Design review of a minibinder against a Bacteroidota TRAM domain-containing protein

The target is a TRAM domain-containing protein from Bacteroidota, and the sequence used here may be just one domain of it.

Target sequence: MGGGGSYSRYSRRIPDNNPEDNCDKLHFITDLQKIQQNITKYNVDDILEVKLDVVNNIYVEGNHGICGYITAMSATQLIRCLKKGKQFIATILSISNTSCRVEVTPL

Starting design, an 84-residue minibinder: SEAGLTPPERRNARFERRLERRGSGLVRRGKRGEFRREMIRIAREVLGDPEDFAAFLATAPFKAEVNFRNLLRKVRARDAAAAQ

Folding the sequences together gives this model.
């Protein structure tokens, strides 16, 4: 979503068509949910894979297993982008035994 | 727990250790292609189940870039600390 969004400015004669997920511009910061015990094996600045399971839950995974899940407001757009094959990473901004804040960005 | 490390947890630990040992020079020199090939060799050594290895291969370029960036950051931190 670049520059704040929709084409509503074209309401007169130009129809709103081709709403596109701008997957190259999708980025956000979120706290992971359902933090897993292996979170203690990760550190700030670690880069993790953003993946989609068979029921469309977004999870974040590194070499030590799943760290947690993403349920942020941008999740619907992220799911569509992941289904198109766009690859995303989550970079750890802060971490404790029970919390993990990440920045989600395209690879 | 530590005493109850599962076989997957042990395999992941071996993968990470071998990748750090064999990949650090490659990431330091920016050799992404060589790094990916070495990572795949390590995955073959560690993953006994052919289905697990096939799943690894399916996303190998992505995994290589992620692991490359993570290891490069670690190498740079170690090099900076050693220079103090």
């Amino acid at each position: 979503m670049g520059g704040g969004g929709s084409y509503s400015r074209y309401s007169r004669r130009i129809p709103d068509n081709n709403p596109e997920d701008n997957c190259d511009k999708l980025h956000f910061i979120t706290d992971l949910q359902k933090i897993q015990q292996n979170i203690t094996k990760y550190n700030v600045d670690d880069i993790l894979e953003v993946k989609l399971d068979v029921v469309n839950n977004i999870y974040v995974e590194g070499n030590h297993g799943i760290c947690g899940y993403i349920t942020a407001m941008s999740a619907t757009q992220l799911i569509r982008c992941l289904k198109k094959g766009k690859q995303f990473i989550a970079t750890i901004l802060s971490i404790s035994n029970t919390s993990c804040r990440v920045e989600v960005t395209p690879l | 727990s530590e005493a109850g490390l599962t076989p997957p947890e042990r395999r992941n630990a071996r993968f990470e250790r071998r990748l750090e040992r064999r990949g650090s020079g490659l990431v330091r020199r920016g050799k992404r292609g060589e790094f990916r090939r070495e990572m795949i060799r390590i995955a073959r050594e560690v993953l006994g189940d052919p289905e697990d290895f096939a799943a690894f291969l399916a996303t190998a370029p992505f995994k290589a870039e992620v692991n490359f960036r993570n290891l490069l950051r670690k190498v740079r931190a170690r090099d900076a600390a050693a220079a103090q």

The site comprises a target strand running from D45 to E49, the nearby Q87, I89 and L107, and a loop bearing N63 and H64. The binder's third helix lies along the strand, and its first helix meets the loop. Every structure and outcome here is a prediction, and none rests on a binding measurement. Each candidate is made from, and compared with, the best design so far. Mutations always refer to the binder.

The first candidate, E16K+E65K+R69A+R73E, ranks far worse than the start and has no reliable placement on the target. Binder R73 had formed a salt bridge with target D46, and glutamate there would face that acid with a like charge. R69A also shortens a side chain that rested on target I47, so either change could contribute.

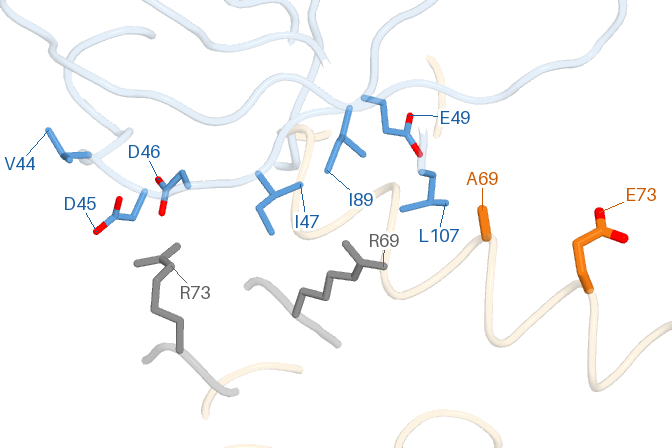
R73E and R69A overlaid on the earlier pose near target D45, D46 and I47, with old side chains gray, new ones orange and target residues blue. Throughout, dashed lines are the polar contacts of just the one model drawn; the text counts only contacts that most of the models share.

E65L+R69Y is computed to be strongly unfavorable. In the third helix, binder E65 and R69 lie against target L107 and I47. Greasier side chains might seem to suit such partners, yet the complex becomes uncertain, and the contacts do not explain why.

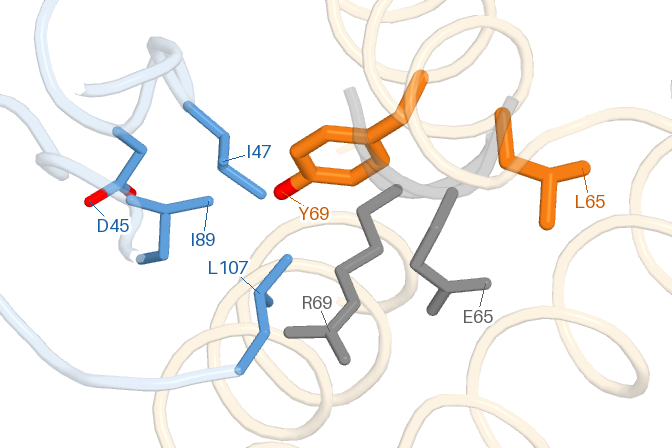
R69Y and E65L beside target D45, I47, I89 and L107.

With K63F+R73A, the design ranks worse. Binder K63 pairs with target E49, although it also sits near the positive target K51. The candidate gives up this salt bridge and the one to target D46, which may be why no dependable binding mode emerges.

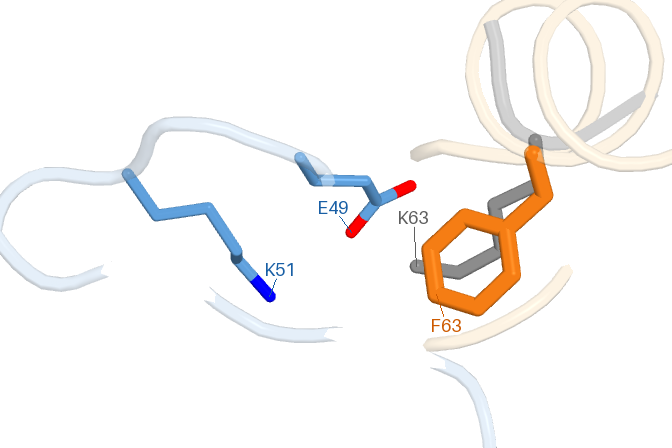
K63F overlaid on the earlier pose beside target E49 and K51.

E16S+F62Y ranks far worse, with no clear docking arrangement. Binder E16 only grazes target H64, whereas F62 nestles against target E49, Q87, I89 and L107. The added hydroxyl may be hard to accommodate there, though its effect cannot be separated from the serine's.

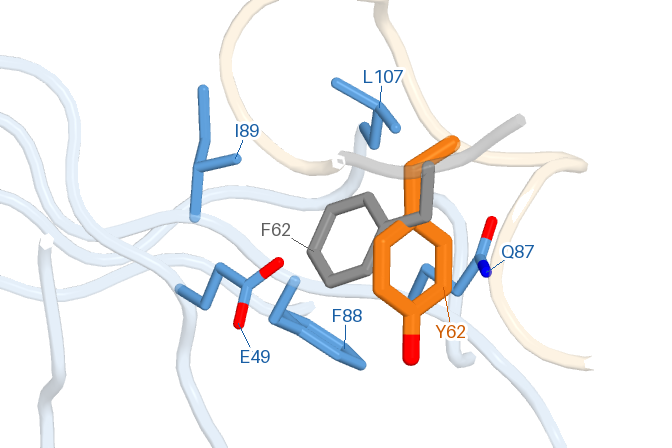
F62Y overlaid on the earlier pose among target E49, Q87, I89 and L107.

The combination E65H+N67S+R69L+N70R is computed to be very unfavorable and leaves the binder's position unresolved. Binder N67 had hydrogen-bonded to target N63, and N70 to the backbone of target I47. Serine is shorter than asparagine and arginine much longer, so neither is likely to reproduce the original geometry.

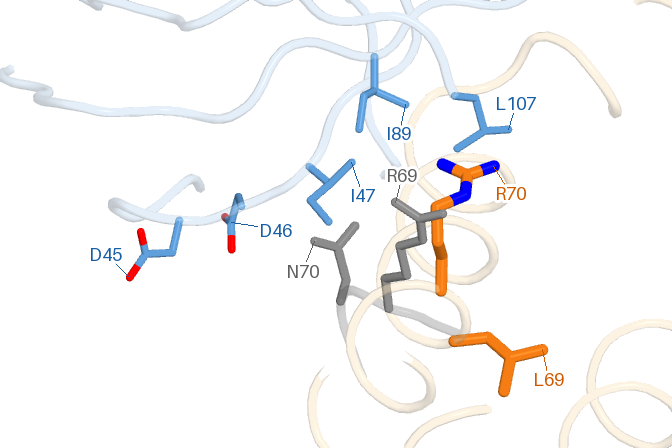
N70R and R69L overlaid on the earlier pose near target D45, D46 and I47.

N12L+E16T+F62M+K63Y ranks far worse. Leucine cannot make the hydrogen bond from binder N12 to the backbone of target N63, and tyrosine lacks the charge that paired with target E49. With both helices altered and no trustworthy complex to inspect, the cause stays open.

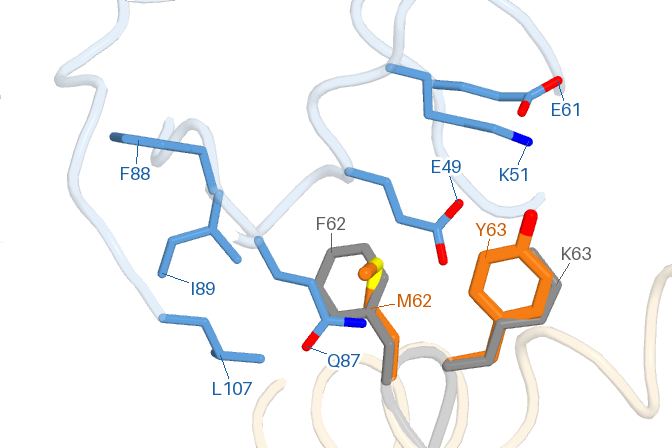
F62M and K63Y overlaid on the earlier pose near target E49, K51, Q87 and I89.

E16M+K31S+G33A+F62V ranks far better and becomes the best design so far, with all four mutations carried forward. Where glutamate only brushed target H64, binder M16 rests against both N63 and H64. Binder V62 keeps target E49, Q87 and L107 while giving up I89, and binder V66 now reaches target L48 as well as I47. One reading is that the smaller valine lets the third helix settle closer while methionine covers the loop. Binder positions 31 and 33 make no lasting target contact, but alanine may steady the second helix, so no single mutation can take the credit.

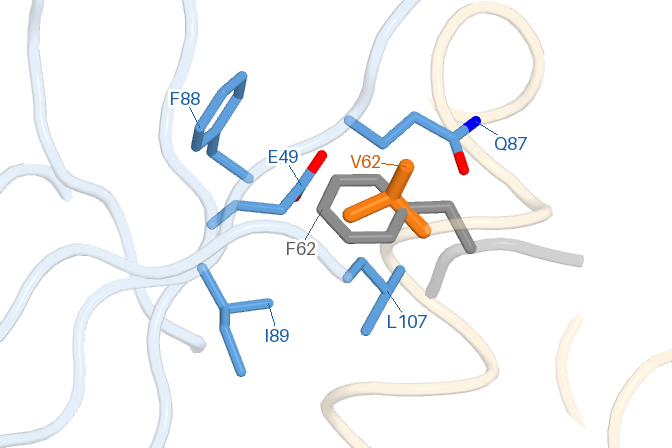
F62V among target E49, Q87, F88, I89 and L107.

L5V+F15Y+E65T+N70S is computed to be strongly unfavorable, and the docking becomes uncertain. Serine may be too short to keep the bond from binder N70 to the target I47 backbone. The side chains touching target N63 and L107 change too, while binder position 5 has no stable contact to lose.

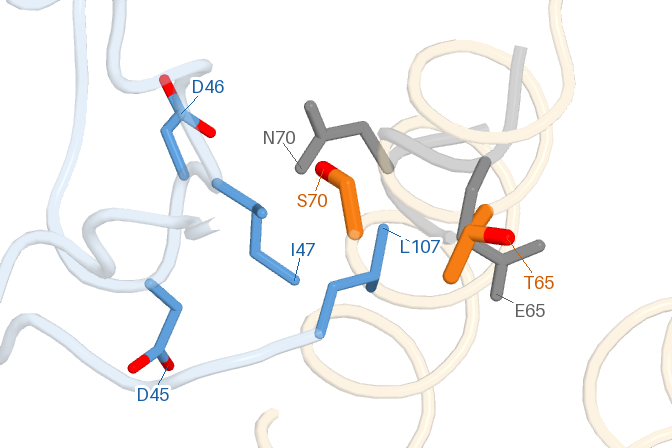
N70S and E65T beside target D45, D46, I47 and L107.

F15L+M16L ranks far worse and yields no credible complex. Binder F15 lies against target N63, and M16 against N63 and H64. Both replacements remain hydrophobic, which suggests that shape matters at this loop as well as greasiness.

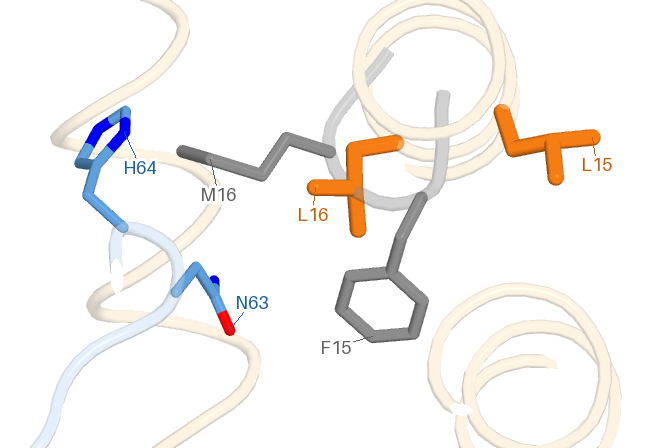
M16L and F15L overlaid on the earlier pose beside target N63 and H64.

For L5V+E9D+N12R+N70Q, the computed effect is very unfavorable, with the binder no longer placed reliably. In the best design so far, binder E9 forms a salt bridge with target K41, and N12 and N70 bond to the target backbone. Even the conservative E9D and N70Q alter reach by a methylene, possibly enough to misalign a polar contact.

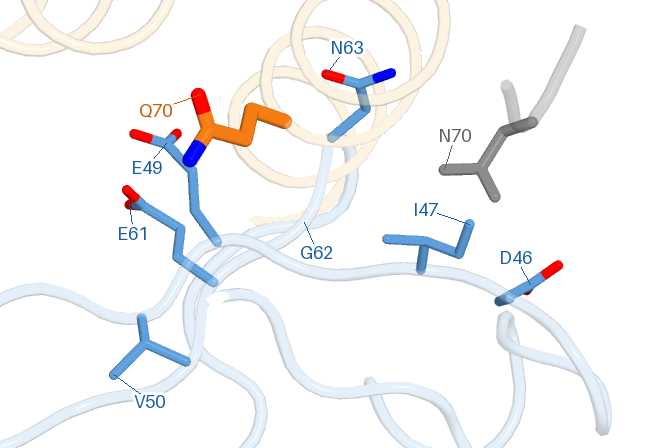
N70Q overlaid on the earlier pose near target D46, I47, E49 and N63.

N12H+K63F+V66M+R73H ranks far worse, without a well-defined complex. It removes the lysine paired with target E49 and the arginine that both pairs with target D46 and bonds to the D45 backbone. Methionine may also crowd target I47 and L48, where binder V66 had fitted.

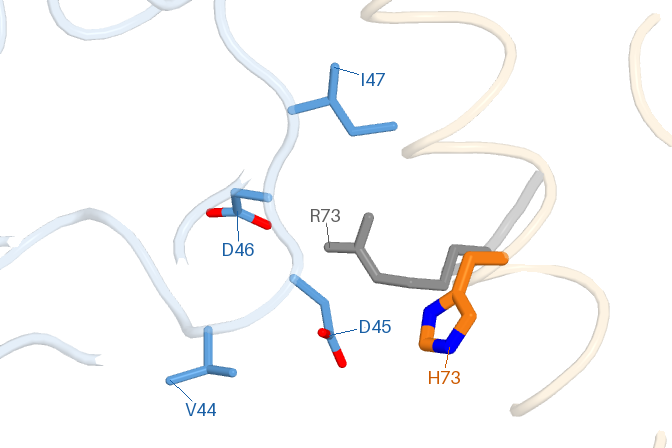
R73H overlaid on the earlier pose near target V44, D45, D46 and I47.

V62N+R73T is computed to be strongly unfavorable. The binder adopts a different pose in which neither new residue keeps a target contact. A polar amide replaces the valine beside target L107, and threonine cannot form a salt bridge with target D46, so both ends of the helix's contact surface plausibly suffer.

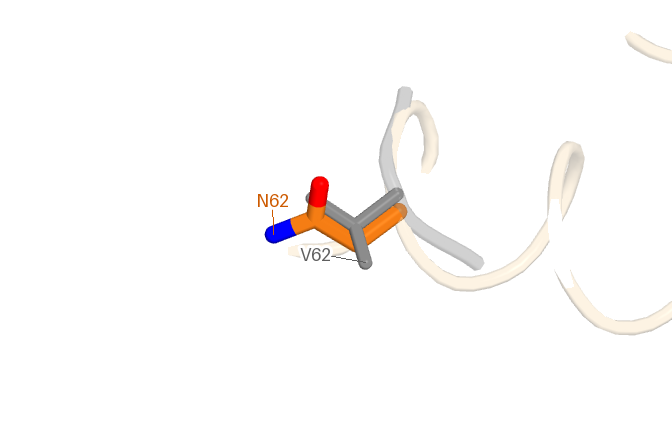
V62N with the earlier binder overlaid on this candidate's pose and no target residues drawn.

M16I+L47F ranks better, and both mutations are kept in the new best design so far. Binder I16 touches target N63 and H64 just as methionine did, and binder position 47, in a loop, has no persistent target contact before or after. The contacts therefore do not explain the gain. The less flexible isoleucine may fit more neatly, or phenylalanine may help the binder's own fold.

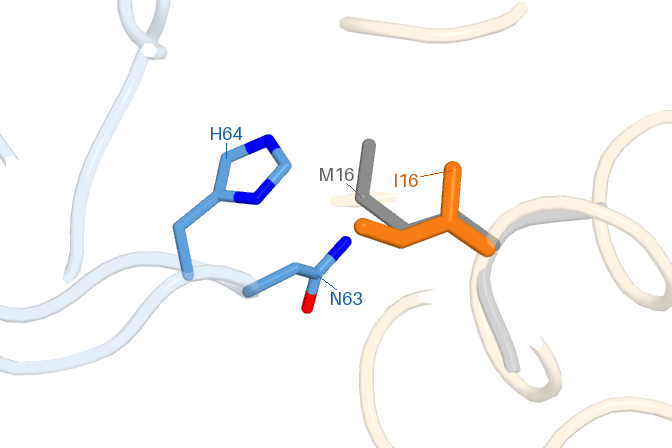
M16I beside target N63 and H64, with the earlier binder overlaid on this candidate's pose.

E9D+V62A+E65N+N70D ranks far worse and has no convincing placement. Alanine offers less surface than binder V62 to target E49, Q87 and L107. Aspartate at binder position 70 loses the amide's ability to donate a hydrogen bond and brings negative charge toward an already acidic strand.

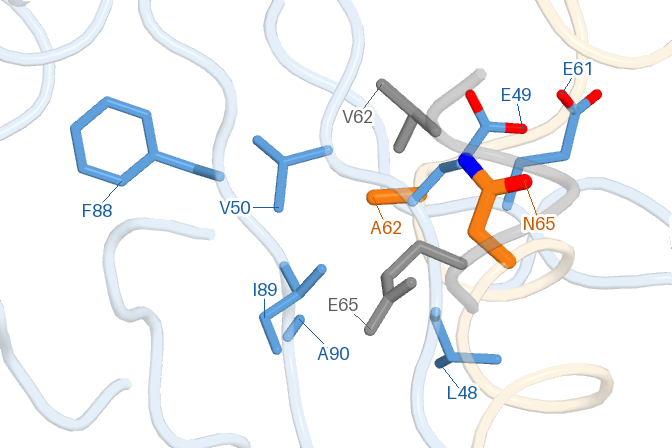
V62A and E65N overlaid on the earlier pose near target L48, E49, F88 and I89.

The pair I16L+V62T is computed to be very unfavorable. The pose changes, and the two positions lose their respective contacts with target N63 and H64 and with target E49, Q87 and L107. Leucine is an isomer of isoleucine, and threonine is a polar near-match for valine, so at least one position appears sensitive to small differences.

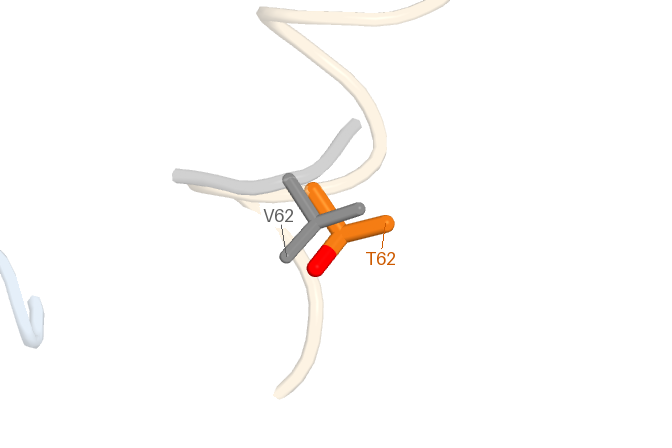
V62T with the earlier binder overlaid on this candidate's pose and no target residues drawn.

With K63S+N70H, the design ranks far worse and its binding mode is unclear. Serine gives up the salt bridge to target E49. Histidine can form hydrogen bonds, but its ring may not meet the target I47 backbone as binder N70 does.

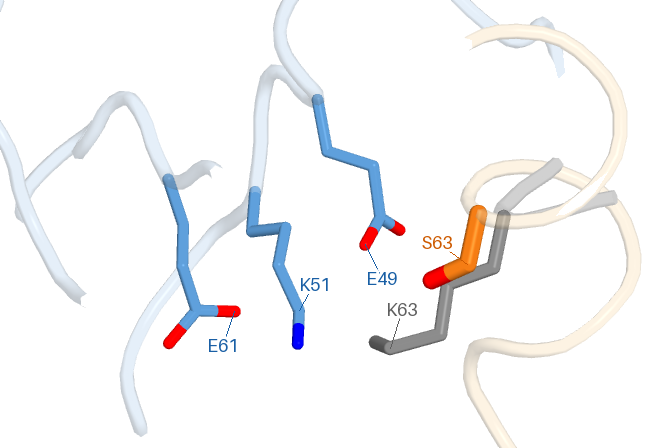
K63S overlaid on the earlier pose near target E49, K51 and E61.

T59N+K63E+R69K+N70Q ranks far worse, again without a dependable complex. In the best design so far, binder T59 hydrogen-bonds to target E49 alongside the salt bridge from binder K63. Glutamate might suit target K51, but it would be expected to repel E49, and both remaining mutations alter contacts with target I47.

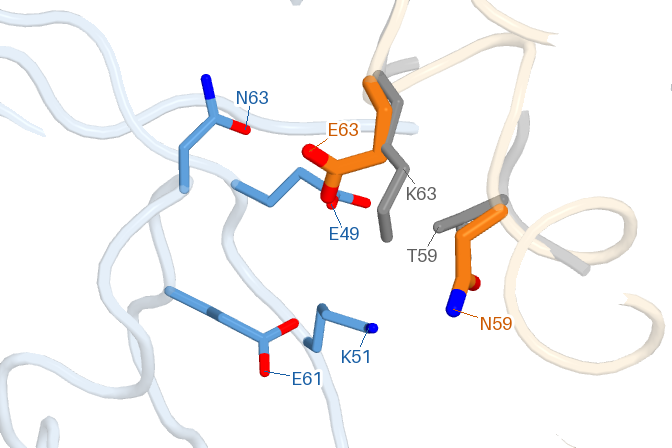
K63E and T59N overlaid on the earlier pose near target E49, K51, E61 and N63.

E9N+F15S is computed to be strongly unfavorable and leaves the docking unsettled. Binder E9 now only skims target K41, so the likelier cause is the loss of the F15 ring against target N63, although the two mutations are not tested apart.

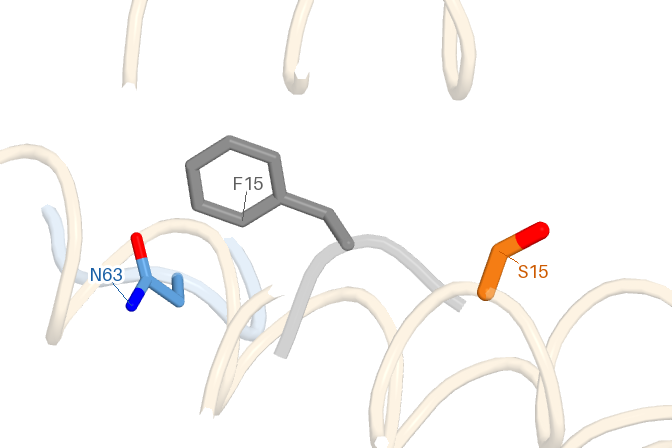
F15S overlaid on the earlier pose beside target N63.

F15Y+I16E+T59V+R73F ranks far worse. The binder moves to another pose, and none of the four positions stays in contact with the target. Valine and phenylalanine cannot supply the polar bonds to target E49, D45 and D46, and glutamate puts a charge back where isoleucine covered target N63 and H64.

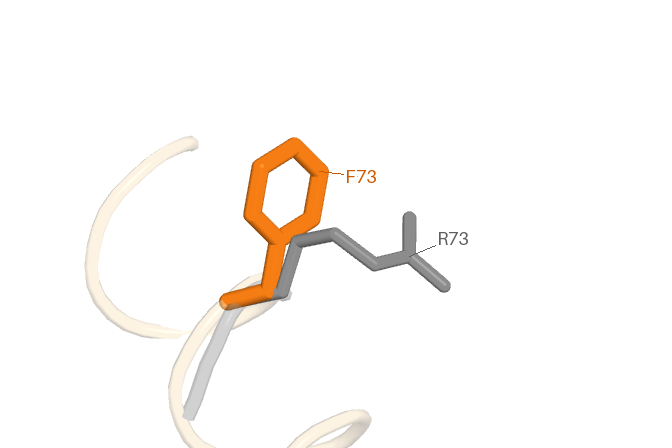
R73F with the earlier binder overlaid on this candidate's pose and no target residues drawn.

The best design overall comes from the M16I+L47F candidate and differs from the start by E16I+K31S+G33A+L47F+F62V. It ranks far better than the start, and its interface is predicted with confidence.

Final design: SEAGLTPPERRNARFIRRLERRGSGLVRRGSRAEFRREMIRIAREVFGDPEDFAAFLATAPVKAEVNFRNLLRKVRARDAAAAQ

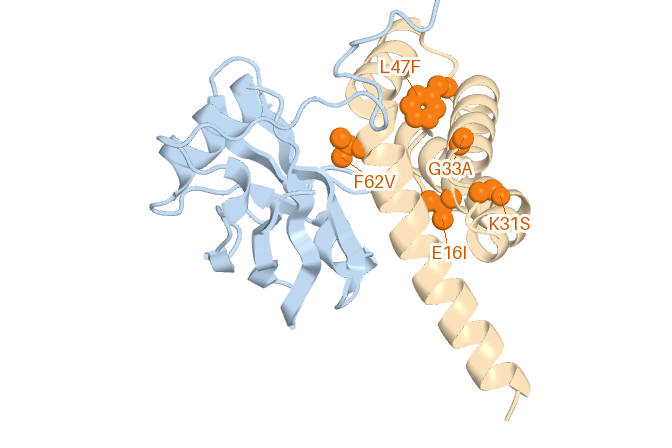
The final complex, with the target pale blue, the binder pale orange and side chains that differ from the start as orange spheres.

Along the target strand, the predictions favor a third helix with polar anchors around compact hydrophobic residues. Binder T59 and K63 offer a hydroxyl and a positive charge to target E49, R73 engages target D45 and D46, and N70 bonds to the target I47 backbone. Among them, binder V62 meets target E49, Q87 and L107, and V66 covers target I47 and L48. The long side chains of binder E65 and R69 rest on target L107 and I47.

At the target's N63 and H64 loop, the predictions favor hydrogen-bonding asparagines at binder positions 12 and 67, phenylalanine at 15, and isoleucine or methionine at 16. They argue against removing the positive charges at binder positions 63 and 73, replacing N70, or assuming that near matches such as leucine at 16 or threonine at 62 will serve. Since every candidate carries several mutations, these preferences are inferred from combinations and remain unproven for any single residue.